# A helical minibinder against a cotton METTL21A-like protein

A tryptophan, bulky and aromatic, follows a proline at the start of a short helix in the target, a protein N-lysine methyltransferase METTL21A-like protein from Gossypium. A 92-residue minibinder is modelled against this patch and the surface beside it. No affinities were measured: every structure and outcome described here is a computed prediction.

Target sequence: MVTIQASKKKVEESQYCEKPATPNSCLCKERRRMGIIREIPVAEAAAHKVLVEELDDAIDSITGRPLTGSWVWDSALVLSRWVSTHLNFQGKSVLELGAGAGLPGLTAALLGATRVVLTDVQQLLPGLLKNVEVNGFTDKVEVKQLVWGSDDSGITESSTFDIVLMSDVFFDSEDMIGLGKTLKRVCGEATQVWAATEMRPWTGECLDQLMAQGFQVVEQETSQLSVHAAVQDSNTFFAIFQIKPTLAENSQP

Starting binder: MSLLEKLKKVKDVDEFIELMEEYVDELEEMIENNEPARIYQRKALELEDVLEEFVRKNNLDWDELRELYEIMRKLNRRIVRARIEERRRERR

A model of the two together, with the target as the first chain:
């Protein structure tokens, strides 16, 4: 996957609107509406590819400005490849929080999950819906708005899932209060919660907030994770956590 | 002048790396000494802000960028692991 590798470079070519074929830093809004469909290999098997629309407004995420969501996809790709080699999705219900382009949840659908719900804020739902449609998953993948911490009933009547996926959700510690409330509502006793994130200075504070709400955070070994050339240093930049809710013990004030 | 103030003024990449590693060493000592987490987390935030400014002001090649950000990411990973370990000890 050459595209992901190219997005790790500094945006040296972004002095004016005539950017090359890669994402550009020009503020011309018209290019954002023209997205390009990309094939993302989510496992080593050649048949395991997920299609996502790449929006052409991203900046190099190493400096904190994403390139058409490329660096968001890098954490999502890391999570997708981790779960494809470590989890069994057959017959499972899956929820993705802060889904972005939806790559981990779409990977779950590809690998046999029978129900997948992709959630994000209202503004991102059209792109998510398109990604569901281009992959042919409209019969088992739903797209819904979910604001963390809200009483939003859009998830479902059952309220719990077998697997919860999150990529790049640890960016604002204040949002972790709402995220923790949502996790408590959607997690049952057997629910597995998996997250991937780029390690940033605020990541620790975000995890502190979840741990203060009674969650356990367990970092996973990723040194042997096979990643595309564009995400060659994944164990340096990214981490995978299992998040374990201990809701009954921490319900006291 | 503090290390952070020196970092804000340095223009040479090799000197920036050297000072950055010294700053990281100070934070790792704070972590090992169980100093308040809010303090070393805030100092890590300040370092990343200074790093991003340095990167914006200089025309760095890929190897230079990778080296700088690897230092930053290793520090952040150390901080996260320290917080998880501290929570385990408090919950025993």
């Amino acid at each position: 996957m050459v595209t992901i590798q190219a997005s790790k470079k500094k945006v040296e070519e972004s002095q004016y609107c005539e950017k090359p074929a890669t994402p550009n830093s020009c503020l011309c809004k018209e290019r954002r509406r023209m997205g390009i469909i990309r094939e993302i290999p989510v496992a080593e098997a050649a048949a395991h590819k997920v299609l996502v629309e790449e929006l052409d407004d991203a900046i190099d995420s190493i400096t904190g400005r994403p390139l058409t969501g490329s660096w968001v996809w890098d954490s999502a790709l890391v999570l997708s490849r981790w779960v494809s080699t470590h989890l069994n999705f057959q017959g499972k219900s899956v929820l993705e929080l802060g889904a972005g382009a939806g790559l981990p949840g779409l990977t779950a659908a590809l690998l046999g999950a029978t129900r997948v719900v992709l959630t994000d804020v209202q503004q991102l739902l059209p792109g998510l819906l398109k990604n569901v449609e281009v992959n042919g998953f409209t019969d088992k993948v739903e797209v819904k708005q979910l604001v963390w911490g809200s009483d939003d009933s859009g998830i479902t009547e059952s309220s719990t899932f077998d697997i919860v996926l999150m990529s790049d959700v640890f960016f604002d510690s204040e949002d972790m209060i709402g995220l923790g409330k949502t996790l408590k509502r959607v997690c049952g006793e057997a629910t597995q919660v998996w997250a991937a994130t780029e390690m940033r200075p605020w990541t620790g504070e975000c995890l502190d907030q979840l741990m203060a709400q009674g969650f356990q955070v367990v970092e996973q070994e990723t040194s042997q994770l096979s990643v595309h050339a564009a995400v060659q240093d994944s164990n340096t930049f990214f981490a995978i956590f299992q998040i374990k809710p201990t809701l009954a013990e921490n319900s006291q004030p | 002048m503090s290390l952070l103030e020196k970092l804000k003024k340095v223009k040479d990449v090799d000197e920036f790396i050297e000072l950055m590693e010294e700053y990281v060493d100070e934070l790792e000592e704070m972590i090992e000494n169980n100093e308040p987490a809010r303090i070393y987390q805030r100092k890590a935030l300040e370092l990343e802000d200074v790093l991003e400014e340095f990167v914006r002001k200089n025309n760095l090649d890929w190897d230079e960028l990778r080296e700088l950000y690897e230092i930053m990411r290793k520090l952040n990973r150390r901080i996260v692991r320290a917080r998880i370990e501290e929570r385990r000890r408090e919950r025993r």

The binder's third helix initially meets the target's Arg200, Pro201 and Trp202. Its fourth helix makes the longer contact, running from the target's Phe237 across Met199 to Met211. Each variant is made from the best design so far and compared with it.

## The fourth helix beside Thr236 and Phe237

The first variant puts leucine in place of the binder's Glu70, which rests against the target's Thr236. It ranks lower and is set aside. The model cannot place it on the target with confidence, so there are no new contacts to explain the loss.

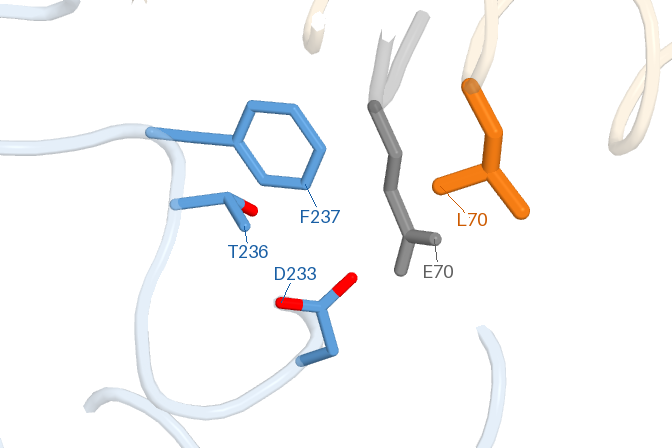
Leucine in place of Glu70 near the target's Asp233, Thr236 and Phe237, with the old side chain gray, the new one orange and target residues blue. Throughout, dashed lines are the polar contacts of just the one model drawn; a bond that most other predictions lack is treated as absent in the text.

Next comes alanine in place of the binder's Arg73. The arginine lies against the target's Phe237 and forms a salt bridge with Glu198, while also sitting near the like-charged Arg200. The predicted effect is large and positive, and the mutation is carried forward. The pose shifts: Ala73 fits against the target's Thr236 and Phe237, and the binder's Arg83 reaches the target's Gly204. Relief from crowding and charge repulsion probably outweighs the lost salt bridge.

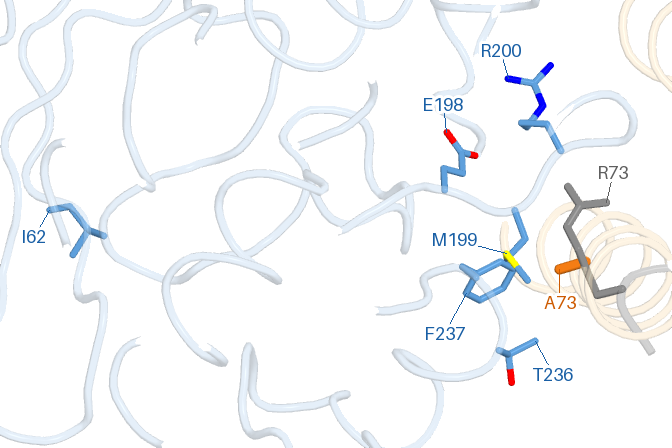
Alanine in place of Arg73, with the target's Glu198, Arg200, Thr236 and Phe237.

## The two ends of the fourth helix

One variant combines phenylalanine in place of the binder's Ile84, which touches the target's Met211, with histidine in place of Arg91, which only grazes the target's Gln216. By the model it is far less likely to bind, and it is dropped, with no reliable pose to inspect. A rigid ring may be too large for position 84, although the histidine could also contribute.

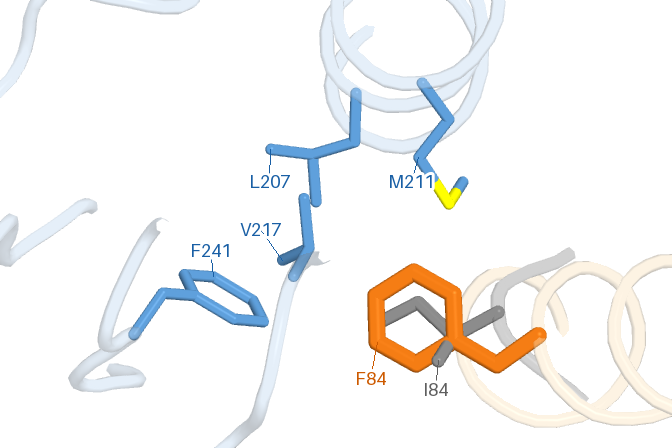
Phenylalanine in place of Ile84, with the target's Leu207, Met211, Val217 and Phe241.

Another pairs tyrosine in place of the binder's Leu65, which has no lasting target contact, with valine in place of the same Arg91. The rank is essentially unchanged, and neither mutation is kept. Neither new side chain settles on the target, though the binder's Arg88 gains a hydrogen bond to the backbone of the target's Val217. Arg91 seems dispensable here, which turns suspicion in the previous variant toward the phenylalanine.

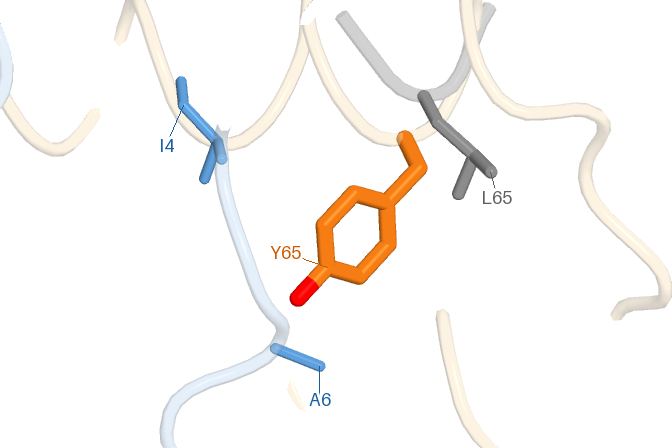
Tyrosine in place of Leu65, near the target's Ile4 and Ala6.

The binder's Tyr69 touches the target's Trp71, while its Glu70 now lies on the target's Phe237, near the like-charged Asp233. With isoleucine in place of Tyr69 and tyrosine in place of Glu70, the predicted effect is neutral, so the best design so far stands. In a shifted pose, Ile69 meets the target's Thr63 and Phe237, and Tyr70 meets Asp233. The binder gains contacts with the target's Pro201 and Val217, but its Lys74 leaves Thr236. These exchanges may simply balance. Position 70 evidently need not be acidic in this setting, so lost charge alone is a poor explanation for the leucine result.

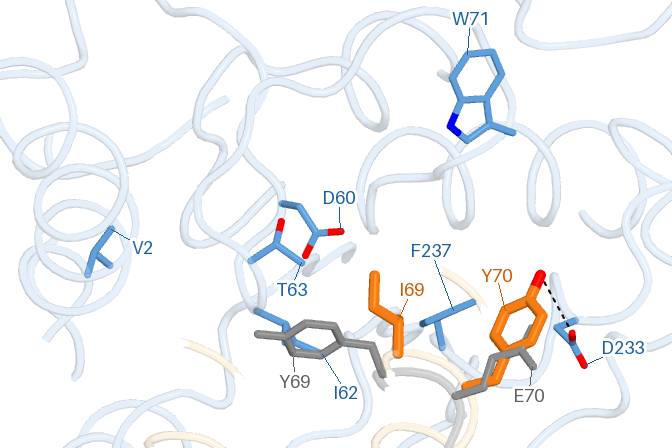
Isoleucine in place of Tyr69 and tyrosine in place of Glu70, with the target's Thr63, Trp71, Asp233 and Phe237.

The next variant has glutamate in place of both the binder's Trp62, which makes no steady target contact, and Tyr69, the partner of the target's Trp71. It ranks about level and is not retained. Glu62 stays clear of the target, Glu69 lies against the target's Phe237, and the binder's Lys74 again loses Thr236. An aromatic ring appears unnecessary at position 69.

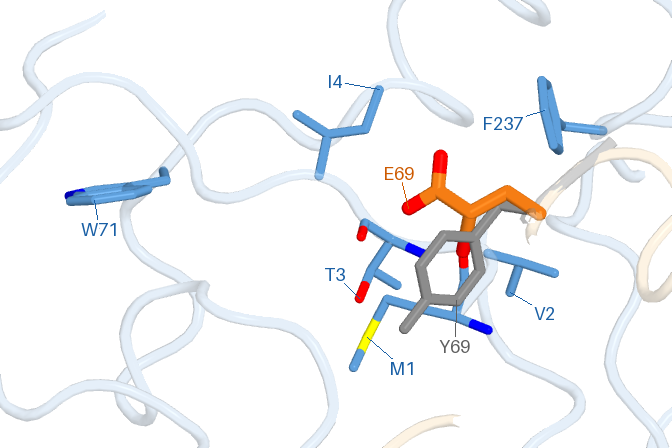
Glutamate in place of Tyr69, with the target's Ile4, Trp71 and Phe237.

## Around Pro201 and the helix that follows it

Two binder salt bridges are altered together. Tyrosine goes in place of Glu48, which pairs with the target's Arg200 and touches Pro201, and in place of Arg83, which pairs with the target's Asp208 and touches Gly204. This variant ranks higher and becomes the best design so far. The pose moves, with Tyr48 on the target's Pro201 and Trp202, and Tyr83 along Gly204, Glu205 and Asp208. The binder's Tyr69 and Arg88 reach the target's Phe237 and Val217 respectively, while its Arg87 leaves Ala212 and lies closer against Asp208.

Aromatic rings stack well on proline and can cover the backbone that glycine leaves open. Such packing may be worth more than exposed ion pairs, but neither tyrosine can be credited alone.

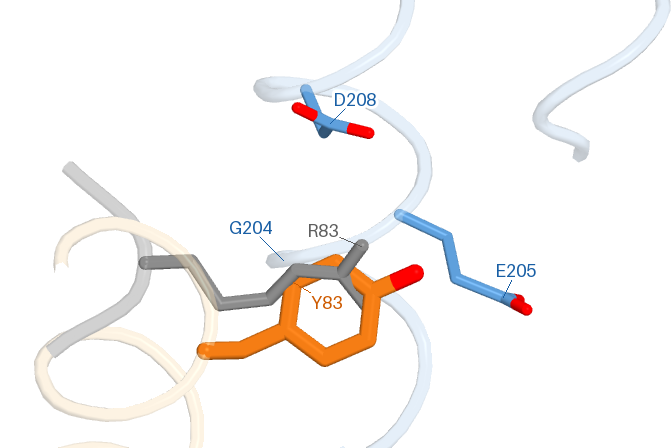
Tyrosine in place of Arg83, with the target's Gly204, Glu205 and Asp208.

Tyrosine in place of the binder's Arg56, which has no stable target contact, is then combined with arginine in place of Asn76. That asparagine sits against the target's Met199, Arg200 and Pro201, and hydrogen-bonds to the Met199 backbone. The rank falls sharply, the binding pose is uncertain, and both mutations are discarded. Position 76 is the likelier cause, since a long cation there could disrupt the hydrogen bond and repel the target's Arg200.

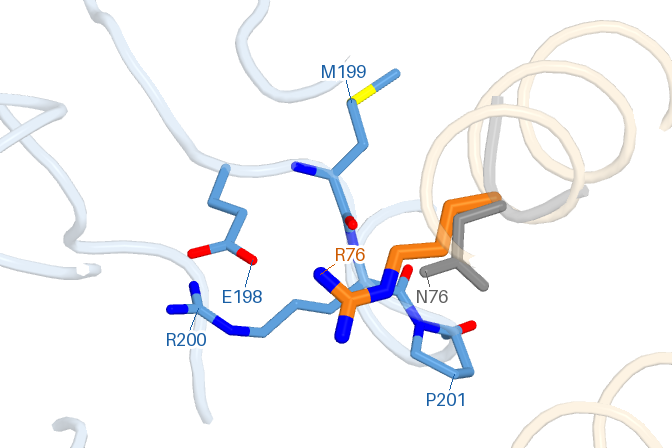
Arginine in place of Asn76, laid onto the earlier design's pose, with the target's Glu198, Met199, Arg200 and Pro201.

## Along the length of the fourth helix

The binder's Ala73 touches the target's Thr236 and Phe237, and its Ile84 touches the target's Leu207 and Met211. Histidine in place of Ala73, together with lysine in place of Ile84, has a strongly negative predicted effect, and the pair is rejected. No dependable pose emerges. Either mutation could be responsible: histidine returns bulk to a spot that favored alanine, and lysine brings charge to a hydrophobic patch.

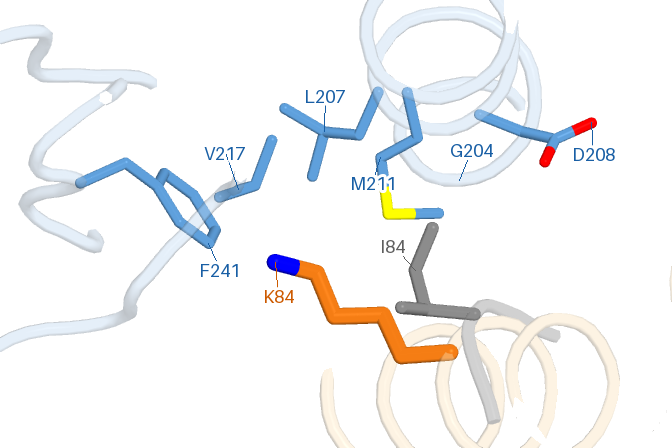
Lysine in place of Ile84, laid onto the earlier design's pose, with the target's Leu207, Asp208, Met211 and Phe241.

A single mutation puts valine in place of the binder's Ile79, which makes no sustained contact with the target. By the model this variant is more likely to bind, and it is carried forward. Val79 also stays off the target, and the binder's Tyr69 loses its contact with the target's Phe237. The contacts do not explain the gain, which might reflect packing within the binder.

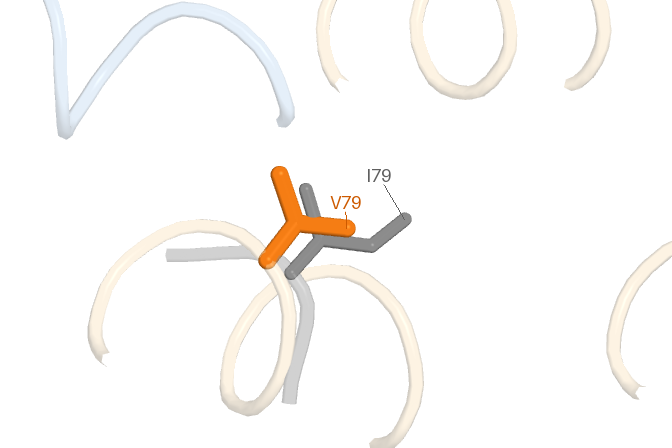
Valine in place of Ile79, with no target residue close enough to be drawn.

## The margins of the interface and their neighbors

In the third helix, leucine goes in place of the binder's Val55, another residue without a steady target contact. The rank holds about even, and valine stays. The leucine finds no lasting partner either, which probably accounts for the lack of change.

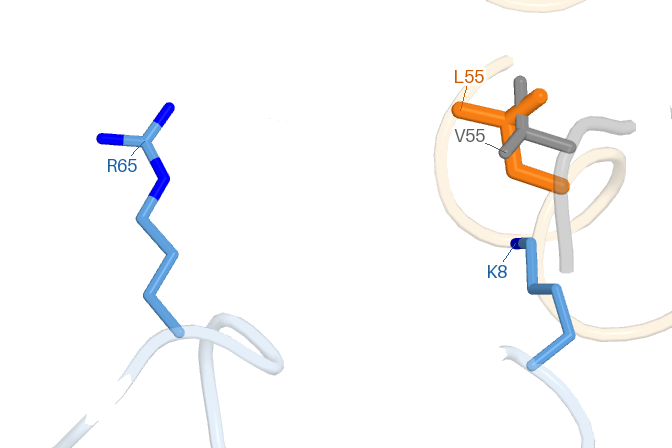
Leucine in place of Val55, near the target's Lys8 and Arg65.

Glutamine in place of the binder's Tyr69, still against the target's Trp71, is tested with proline in place of Ala73, still against the target's Thr236 and Phe237. The variant ranks lower and is left behind. Pro73 keeps the alanine's partners, but Gln69 only brushes the target's Phe237. The binder's Trp62 loses a contact it has by now made with the target's Trp71, and its Arg66 loses a salt bridge to the target's Asp233. Proline lacks the amide hydrogen a helix needs, so distortion is a plausible cause, though the glutamine is not cleared.

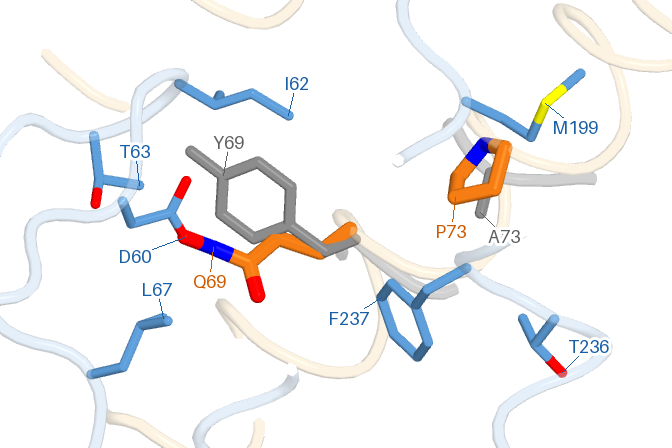
Glutamine in place of Tyr69 and proline in place of Ala73, with the target's Thr63, Met199, Thr236 and Phe237.

Glutamate in place of the same Tyr69 returns, now with lysine in place of the binder's Arg87, which lies on the target's Asp208 and forms a salt bridge with it. The predicted effect is positive, and both mutations are kept. As the pose shifts, Glu69 moves onto the target's Phe237, Lys87 touches Asp208 without the salt bridge, and the binder's Gln41 reaches the target's Pro201. Glu69 brought no gain in its earlier pairing, so the benefit may depend on the lysine or on the mutations accumulated since.

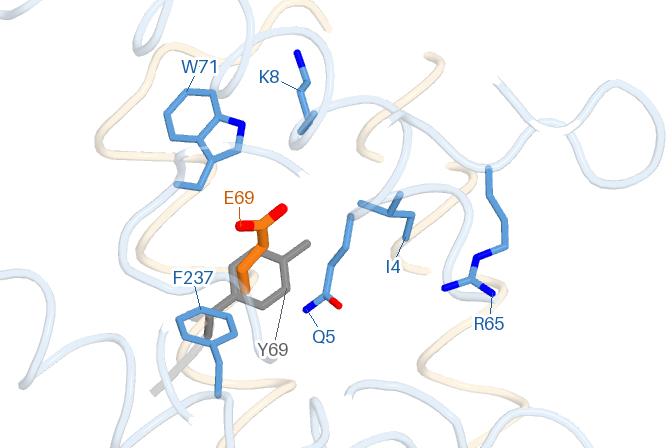
Glutamate in place of Tyr69, with the target's Lys8, Arg65, Trp71 and Phe237.

A further variant has glutamine in place of the binder's Glu52, by now without a steady target partner, and valine in place of Ile84, which rests on the target's Leu207 and Met211. The predicted effect is negligible, and neither is adopted. Gln52 stays free, while Val84 preserves the isoleucine's contacts. Set beside the phenylalanine and lysine variants, this suggests that position 84 suits a compact aliphatic side chain.

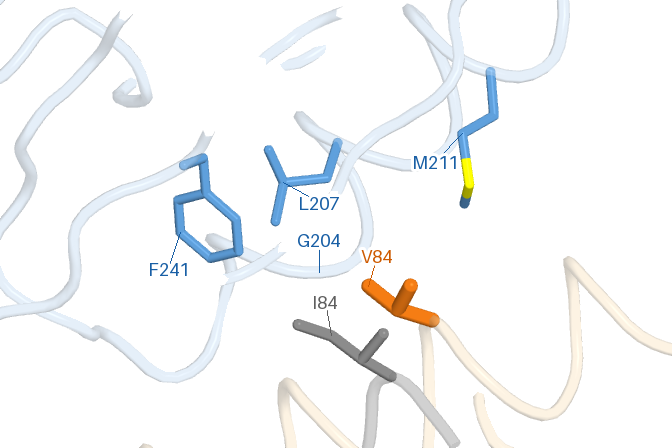
Valine in place of Ile84, with the target's Gly204, Leu207, Met211 and Phe241.

## The interface as a whole

The best design overall carries Tyr48, Glu69, Ala73, Val79, Tyr83 and Lys87. It ranks far higher than the starting binder, and its interface is predicted with confidence.

Final binder: MSLLEKLKKVKDVDEFIELMEEYVDELEEMIENNEPARIYQRKALELYDVLEEFVRKNNLDWDELRELEEIMAKLNRRVVRAYIEEKRRERR

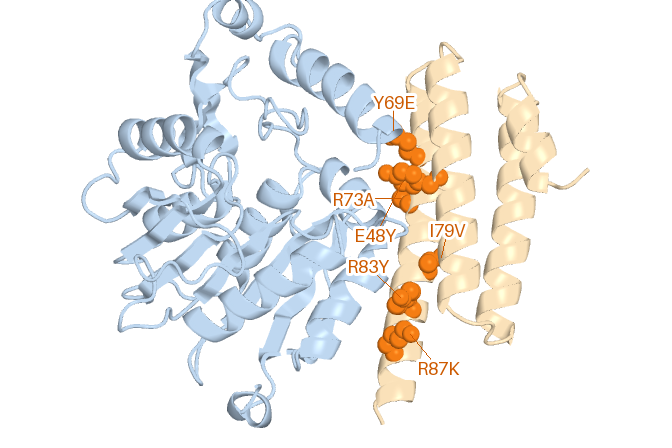
The final complex, with the target pale blue, the binder pale orange and side chains that differ from the start shown as orange spheres.

The predictions favor a binder whose fourth helix lies close along the target. Binder position 73 does best with alanine against the target's Thr236 and Phe237, the clearest single gain. Position 76 appears to need a compact polar residue such as asparagine to reach the target's Met199 backbone. Val80 and an isoleucine or valine at binder position 84 cover the target's Met199, Thr203, Leu207 and Met211. The binder's Arg77 and Arg81 pair with the target's Glu219, and Arg77 also bonds to the backbone of Asn235 and Phe238, although none of Arg77, Val80 or Arg81 was varied.

Tyrosines at binder positions 48 and 83 are favored as a pair, covering the target's Pro201 and Trp202 and its surface from Gly204 to Asp208. Glu69 and Lys87 are likewise favored together, though position 69 accepts several side chains. The predictions argue against arginine at 73 and leucine at 70. Less certainly, because each came with another mutation, they discourage histidine or proline at 73, arginine at 76, and an aromatic ring or a charge at 84.